Scientist: The target is a PilZ domain-containing protein from Methylobacterium: MNERRIDERRRKDEAGLIAIDEHTTLPCIIYDISASGVRLILPETALVPDTFILHSACIEGIEVCRVVWRSDETIGATFSRTAA
The starting nanobody, numbered sequentially along its chain, is: QVQLQESGGGLVQAGDSLRLSCAASGRTLITGRAGWFRQAPGKEREFVAGIRVLLGNTHYADFVKGRFTISRDNVKNTVYLQMNSLKPEDTAVYYCAAHLRFFGDFGEGDFDYWGQGTQVTVSS

Backbone model:
Amino acid sequence: MNERRIDERRRKDEAGLIAIDEHTTLPCIIYDISASGVRLILPETALVPDTFILHSACIEGIEVCRVVWRSDETIGATFSRTAA
Amino acid sequence: QVQLQESGGGLVQAGDSLRLSCAASGRTLITGRAGWFRQAPGKEREFVAGIRVLLGNTHYADFVKGRFTISRDNVKNTVYLQMNSLKPEDTAVYYCAAHLRFFGDFGEGDFDYWGQGTQVTVSS
């Protein structure tokens, strides 16, 4: 039986770094975050691969993210997390 | 901790141009906000121009009327104010200000870090 959670988005205004390969990171703004995902602001969102690593002080450690949608300056992504 | 150092001020004649620089050290400004304020003798410090650094969105006080342009160089962690068509009433100490968060306003109380200021004097 799958438990479906209500996914509350918490507005943030935190710096983040998107790792696109071993040597390249892109700065971003974490606009909001929920249990399942994140919305990010950055220029040139086309440079971000469909799967990426997100670093931020507001996320302890790192998160593996998968792009769900993108606009010119915004990415919506899900976390590759396992629900308990 | 962020330290801000302004440069580029000086004495010029009306109609001249000047470019002010604000070099930031300690932390990057790239995901934050920066601005320029000025204070003339006997007056309160007033907003001149502001920028949300990552995306480059700019804001200007009404008196600027297209004469000044705020910009940044994220590699150098530096913010600029290009001042054209200077007038004697532009004479003031110009201060750079910064905040490490992207969202927020550009009032004097919305900034955490301030430079020591650079004097701009425009003679008639």

Colleague: All structures and binding effects here come from prediction, not measurement.

Scientist: What happens with T to S at position 31 and R to Q at position 101 of the binder?

Colleague: Computed binding goes down sharply. In the start, CDR1's T31 rests against target A15 and I29. CDR3's R101 lies against target D13, hydrogen-bonds to its backbone and forms a salt bridge with E14. Serine removes a methyl group and glutamine a charge. Either could matter, but the variant has no reliable pose to examine.

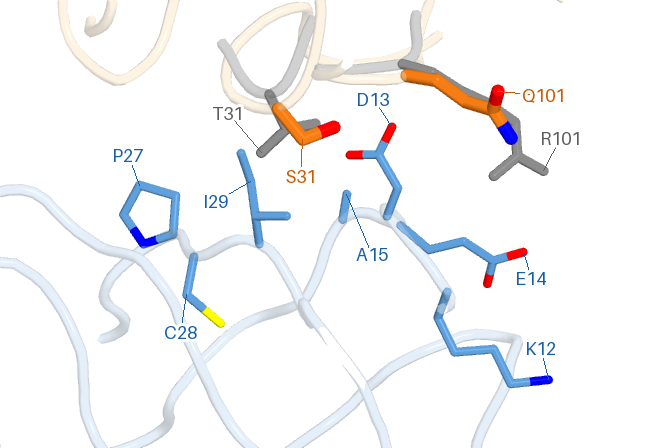
T to S at 31 and R to Q at 101 near target D13, E14, A15 and I29, with old side chains gray, new ones orange and target residues blue. Here and below, any dashes link polar atoms that lie close in one sampled model; only those that persist from model to model count as bonds in the text.

Scientist: And I to E at position 30?

Colleague: This is expected to be a much weaker binder, with no dependable placement on the target. I30, in CDR1, sits against target P27. A proline ring offers a carboxylate no partner, so glutamate probably suits this spot poorly.

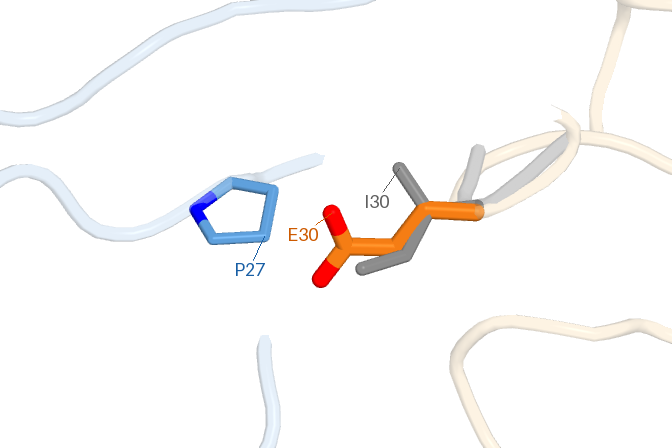
I to E at 30 beside target P27, overlaid on the parent's pose.

Scientist: What about I to S at position 30?

Colleague: It too is a far poorer predicted binder, and its docking is uncertain. Serine is neutral, so charge alone cannot explain both results. The likelier common cause is losing isoleucine's nonpolar surface against target P27.

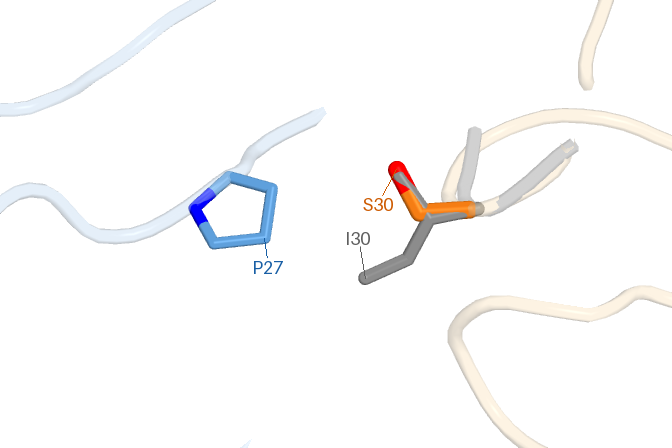
I to S at 30 beside target P27, overlaid on the parent's pose.

Scientist: How about R to K at position 101 with F to V at position 103?

Colleague: The pair is computed to be strongly unfavorable, leaving no trustworthy pose. F103, in CDR3, makes a backbone hydrogen bond to target D13 and nestles against D13, Y31 and I41. Lysine keeps the charge at 101, whereas valine gives up a whole ring. I suspect the valine, though neither substitution is isolated.

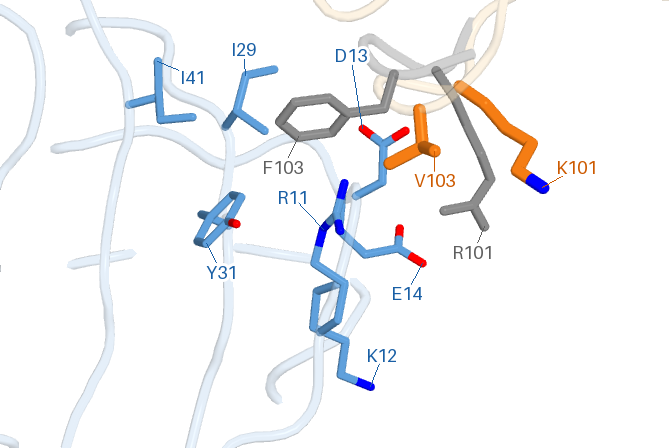
R to K at 101 and F to V at 103 near target D13, E14, Y31 and I41, overlaid on the parent's pose.

Scientist: What comes of T to G at position 31 and L to Y at position 54?

Colleague: They are expected to reduce affinity greatly, and the complex is not reliably modelled. L54, in CDR2, touches target P27, C28, I29 and P43. Tyrosine may crowd that patch, while glycine leaves no side chain to meet target A15 and I29.

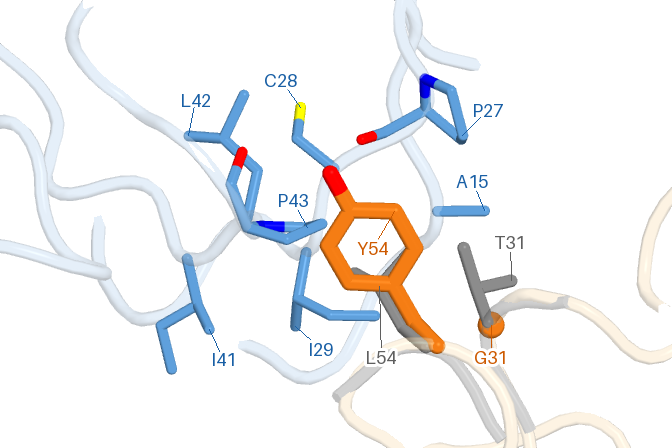
T to G at 31 and L to Y at 54 near target A15, P27, I29 and P43, overlaid on the parent's pose.

Scientist: And R to G at position 101 with F to V at position 102?

Colleague: Predicted binding falls steeply, with no clear docking. F102, in CDR3, leans on target I29 and hydrogen-bonds through its backbone to D13. Valine offers less surface, and glycine cannot form the salt bridge with target E14. Glycine might also loosen the loop.

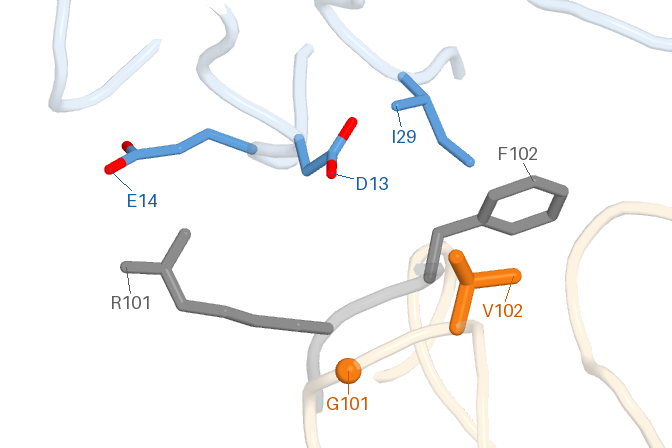
R to G at 101 and F to V at 102 near target D13, E14 and I29.

Scientist: What about L to F at position 29 and T to V at position 31?

Colleague: The variant is a much poorer predicted binder, without a credible pose. The binder's L29, in CDR1, has no consistent target contact, so a ring there might act by reshaping the loop. Valine resembles threonine in shape but lacks its hydroxyl. The old contacts don't reveal which substitution matters.

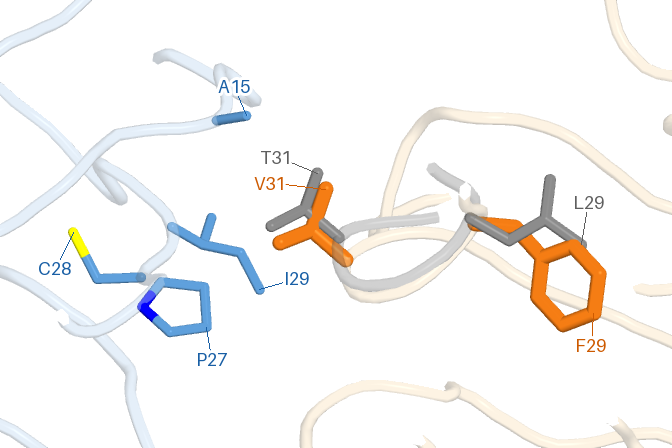
L to F at 29 and T to V at 31 near target A15, P27 and I29.

Scientist: How do I to F at position 30 and F to I at position 102 fare?

Colleague: Together they are computed to be very unfavorable, and the binder's placement becomes unclear. Both residues stay hydrophobic, but a ring replaces the branched chain facing target P27, and the reverse happens facing target I29. Shape apparently matters at one or both sites.

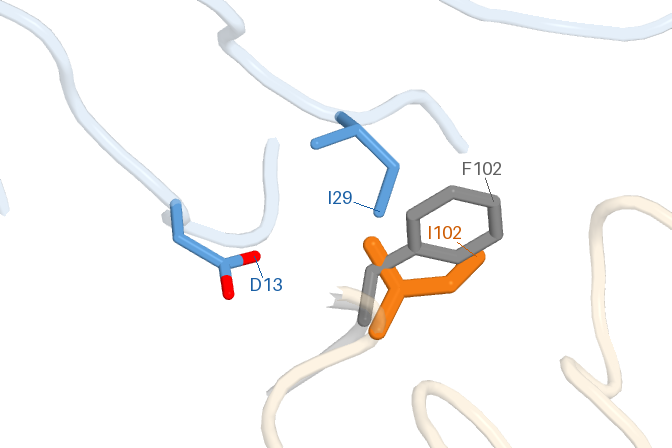
F to I at 102 near target D13 and I29, overlaid on the parent's pose.

Scientist: And R to K at position 101 with F to Y at position 102?

Colleague: This is expected to be a stronger binder, and it becomes the parent sequence. K101 still lies against target D13 and hydrogen-bonds to its backbone, though the salt bridge with E14 is absent in this model. Y102 keeps the backbone bond to target D13 and the contact with I29. Charge and aromatic character survive, but no new contact explains the gain, and neither substitution can take sole credit.

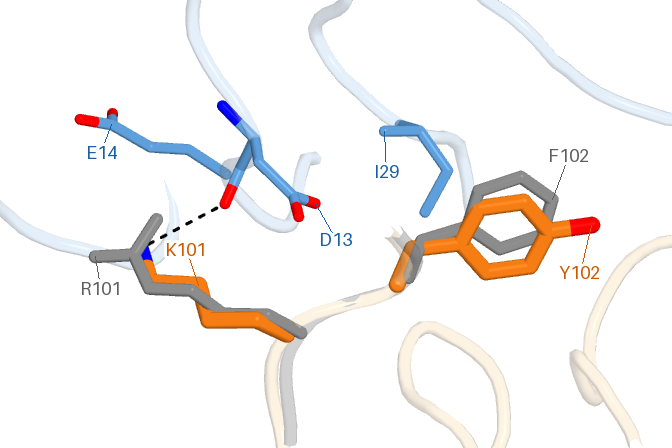
R to K at 101 and F to Y at 102 near target D13, E14 and I29.

Scientist: From that parent, what about L to F at position 54 and Y to F at position 102?

Colleague: Computed binding drops a long way, and no pose is convincing. Here L54 touches target C28, I29 and P43. Phenylalanine at 102 docked in the starting design, so suspicion falls on a ring crowding position 54, although losing the tyrosine hydroxyl may contribute.

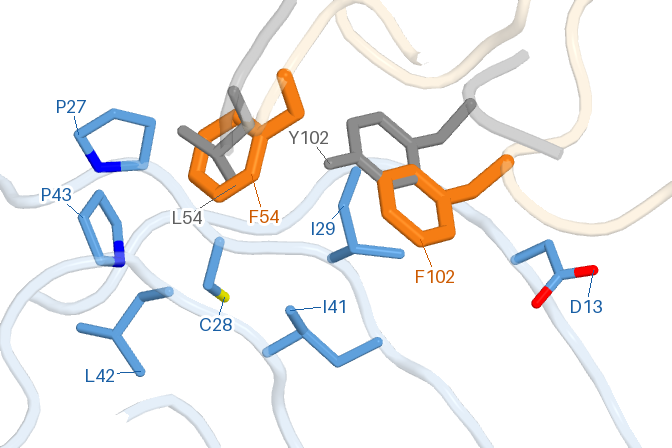
L to F at 54 and Y to F at 102 near target D13, C28, I29 and P43.

Scientist: What happens with T to F at position 31 and A to S at position 34?

Colleague: These are expected to enhance affinity, and both enter the parent sequence. F31 keeps threonine's contacts with target A15 and I29 and also reaches P27 and C28. Position 34, in CDR1, makes no lasting target contact with either residue. Broader coverage of the nonpolar strand surface is a plausible cause, but an indirect contribution from serine remains possible.

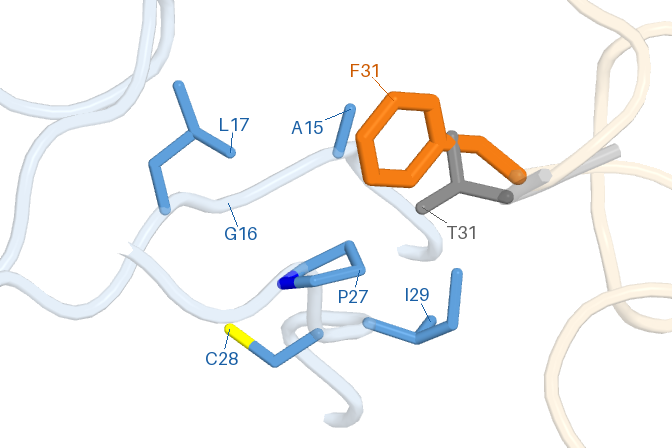
T to F at 31 near target A15, P27, C28 and I29.

Scientist: And Y to I at position 102 with F to Y at position 103?

Colleague: That variant is expected to be a far weaker binder, with an unresolved pose. Isoleucine removes the ring against target I29, and tyrosine adds a hydroxyl near target D13, Y31 and I41. Either might unsettle the stretch of CDR3 that bonds to target D13.

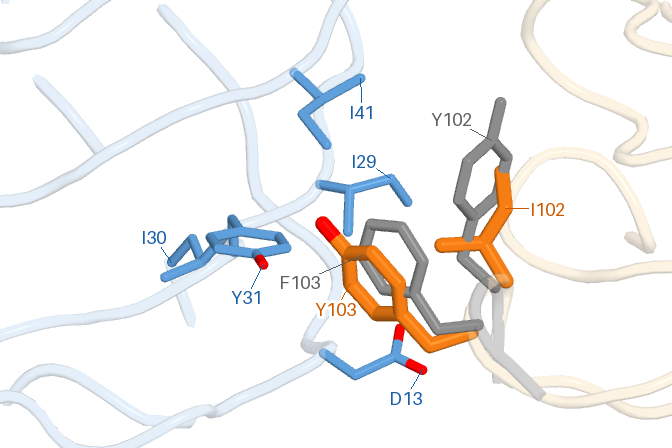
Y to I at 102 and F to Y at 103 near target D13, I29, Y31 and I41, overlaid on the parent's pose.

Scientist: What does L to Y at position 55 do?

Colleague: It is computed to be highly unfavorable, and the docking is no longer dependable. L55, in CDR2, fits against target I41 on a strand and L42, P43 and E73 in loops. Tyrosine is longer and more rigid, and probably cannot occupy the same space.

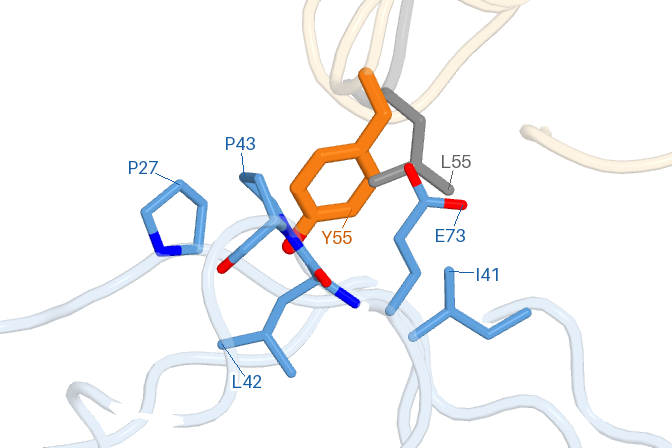
L to Y at 55 near target I41, L42, P43 and E73, overlaid on the parent's pose.

Scientist: How about N to T at position 57?

Colleague: Computed binding goes up, so T57 joins the parent sequence. Neither residue at this CDR2 position touches the target consistently, so contacts don't explain the gain. Threonine might steady the loop carrying L54 and L55, but that is conjecture.

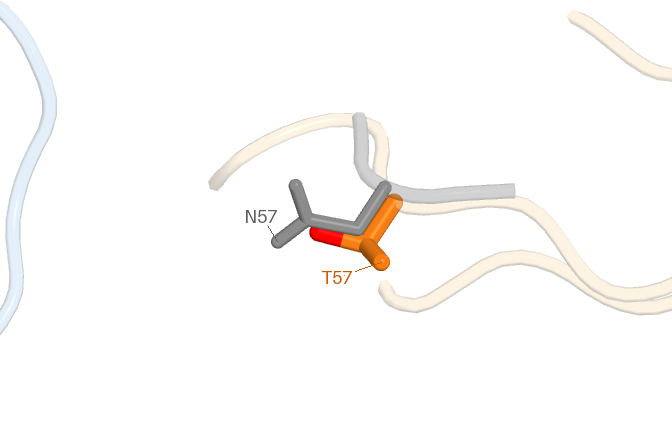
N to T at 57, with no target residue close enough to be drawn.

Scientist: And F to V at position 31?

Colleague: It is expected to reduce affinity substantially. Valine still meets target A15 and I29 but no longer reaches P27 or C28, and the binder's L54 also loses contact with P27. This isolates position 31, and suggests that the ring's reach matters beyond simple hydrophobicity.

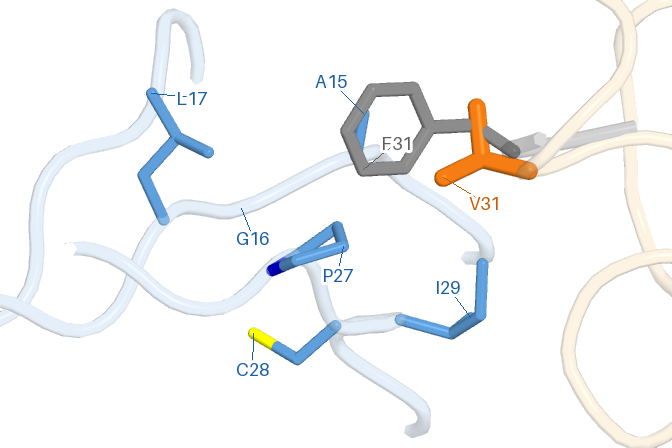
F to V at 31 near target A15, P27, C28 and I29.

Scientist: What about Y to L at position 102 and F to V at position 103?

Colleague: The result is a much poorer predicted binder that lacks a well-defined pose. The rings covering target I29, Y31 and I41 are both gone. Smaller side chains could in principle keep the backbone bonds to target D13, but may not hold the loop in place for them.

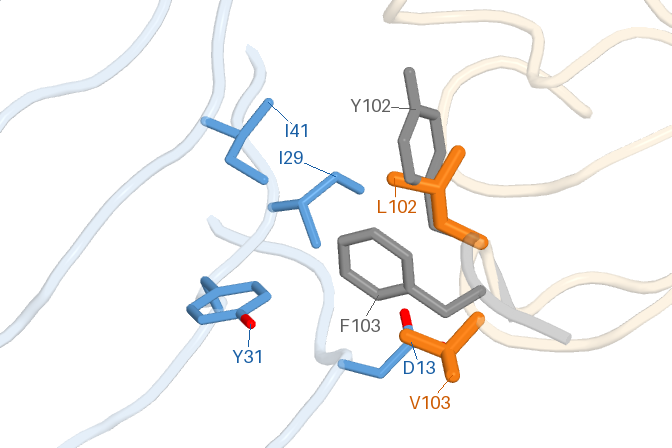
Y to L at 102 and F to V at 103 near target D13, I29, Y31 and I41, overlaid on the parent's pose.

Scientist: And Y to L at position 102 alone?

Colleague: Computed binding again goes down sharply, with the placement in doubt. Leucine is enough for a large loss even with F103 intact. I infer that a flat ring fits against target I29 better than a branched chain does.

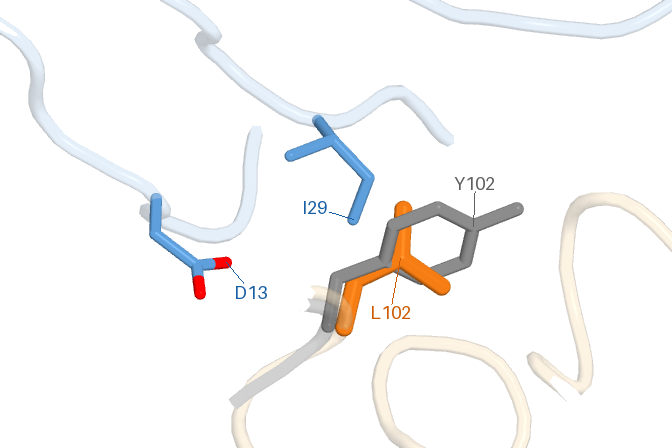
Y to L at 102 near target D13 and I29, overlaid on the parent's pose.

Scientist: How does L to Y at position 54 do with Y to I at position 102?

Colleague: It is expected to be a much weaker binder, and no reliable complex emerges. Tyrosine adds bulk against target P27, C28, I29 and P43, while isoleucine removes the ring at 102. Each has appeared in other unfavorable pairs, but their effects cannot be separated.

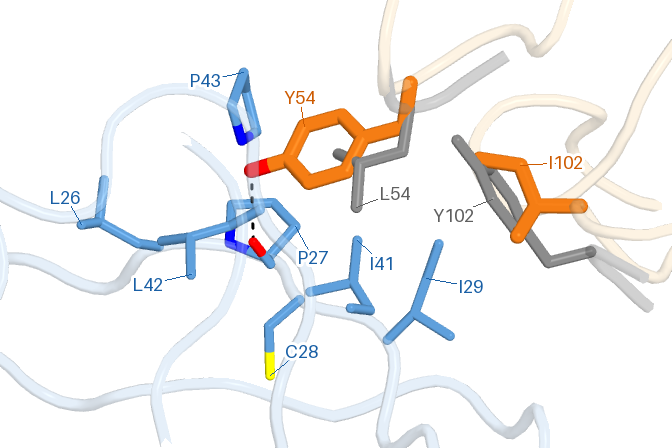
L to Y at 54 and Y to I at 102 near target P27, C28, I29 and P43.

Scientist: What about F to Y at position 31 and Y to W at position 102?

Colleague: This pair is computed to be strongly unfavorable. The binder's Y31 still touches target A15, P27, C28 and I29, and W102 keeps the contact with target I29 and the backbone bond to D13. The unchanged contacts don't explain the loss. A partly buried hydroxyl or an oversized indole could be responsible.

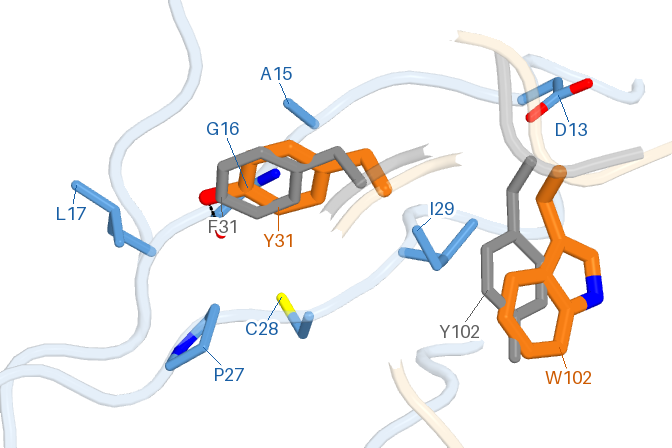
F to Y at 31 and Y to W at 102 near target D13, A15, P27 and I29.

Scientist: Which design is best overall?

Colleague: The one carrying F31, S34, T57, K101 and Y102. It is a far better predicted binder than the start, with a confidently modelled interface in which K101 does form a salt bridge with target E14. Its sequence is: QVQLQESGGGLVQAGDSLRLSCAASGRTLIFGRSGWFRQAPGKEREFVAGIRVLLGTTHYADFVKGRFTISRDNVKNTVYLQMNSLKPEDTAVYYCAAHLKYFGDFGEGDFDYWGQGTQVTVSS

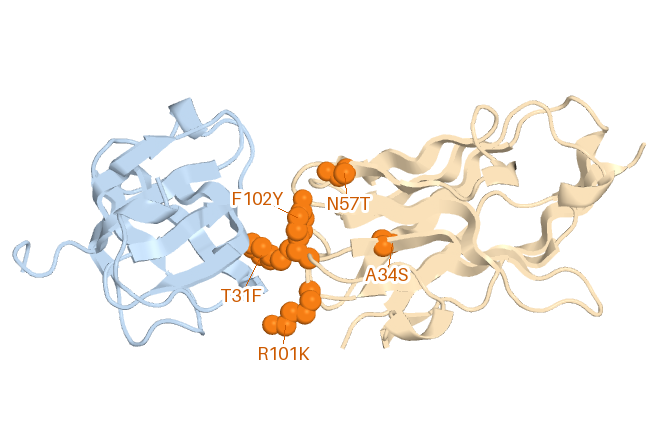
The final complex, with the target pale blue, the binder pale orange and side chains that differ from the start as orange spheres.

Scientist: So what does this target want from a binder?

Colleague: The predictions favor close-fitting hydrophobic side chains over the target surface around P27, I29 and I41. That means isoleucine at binder position 30, phenylalanine at 31, and leucines at 54 and 55, the latter reaching the target's loops. In CDR3, they favor hydrogen bonds to target D13, with lysine at 101 near E14, tyrosine at 102 and phenylalanine at 103. Away from the interface, threonine at 57 is favored, while serine at 34 has no separate evidence.

Single substitutions argue against polar or charged residues at 30, valine at 31, tyrosine at 55 and leucine at 102. Pairs suggest, less firmly, avoiding rings at 54, loss of the charge at 101, replacement of F103, and enlarging the rings at 31 and 102 together.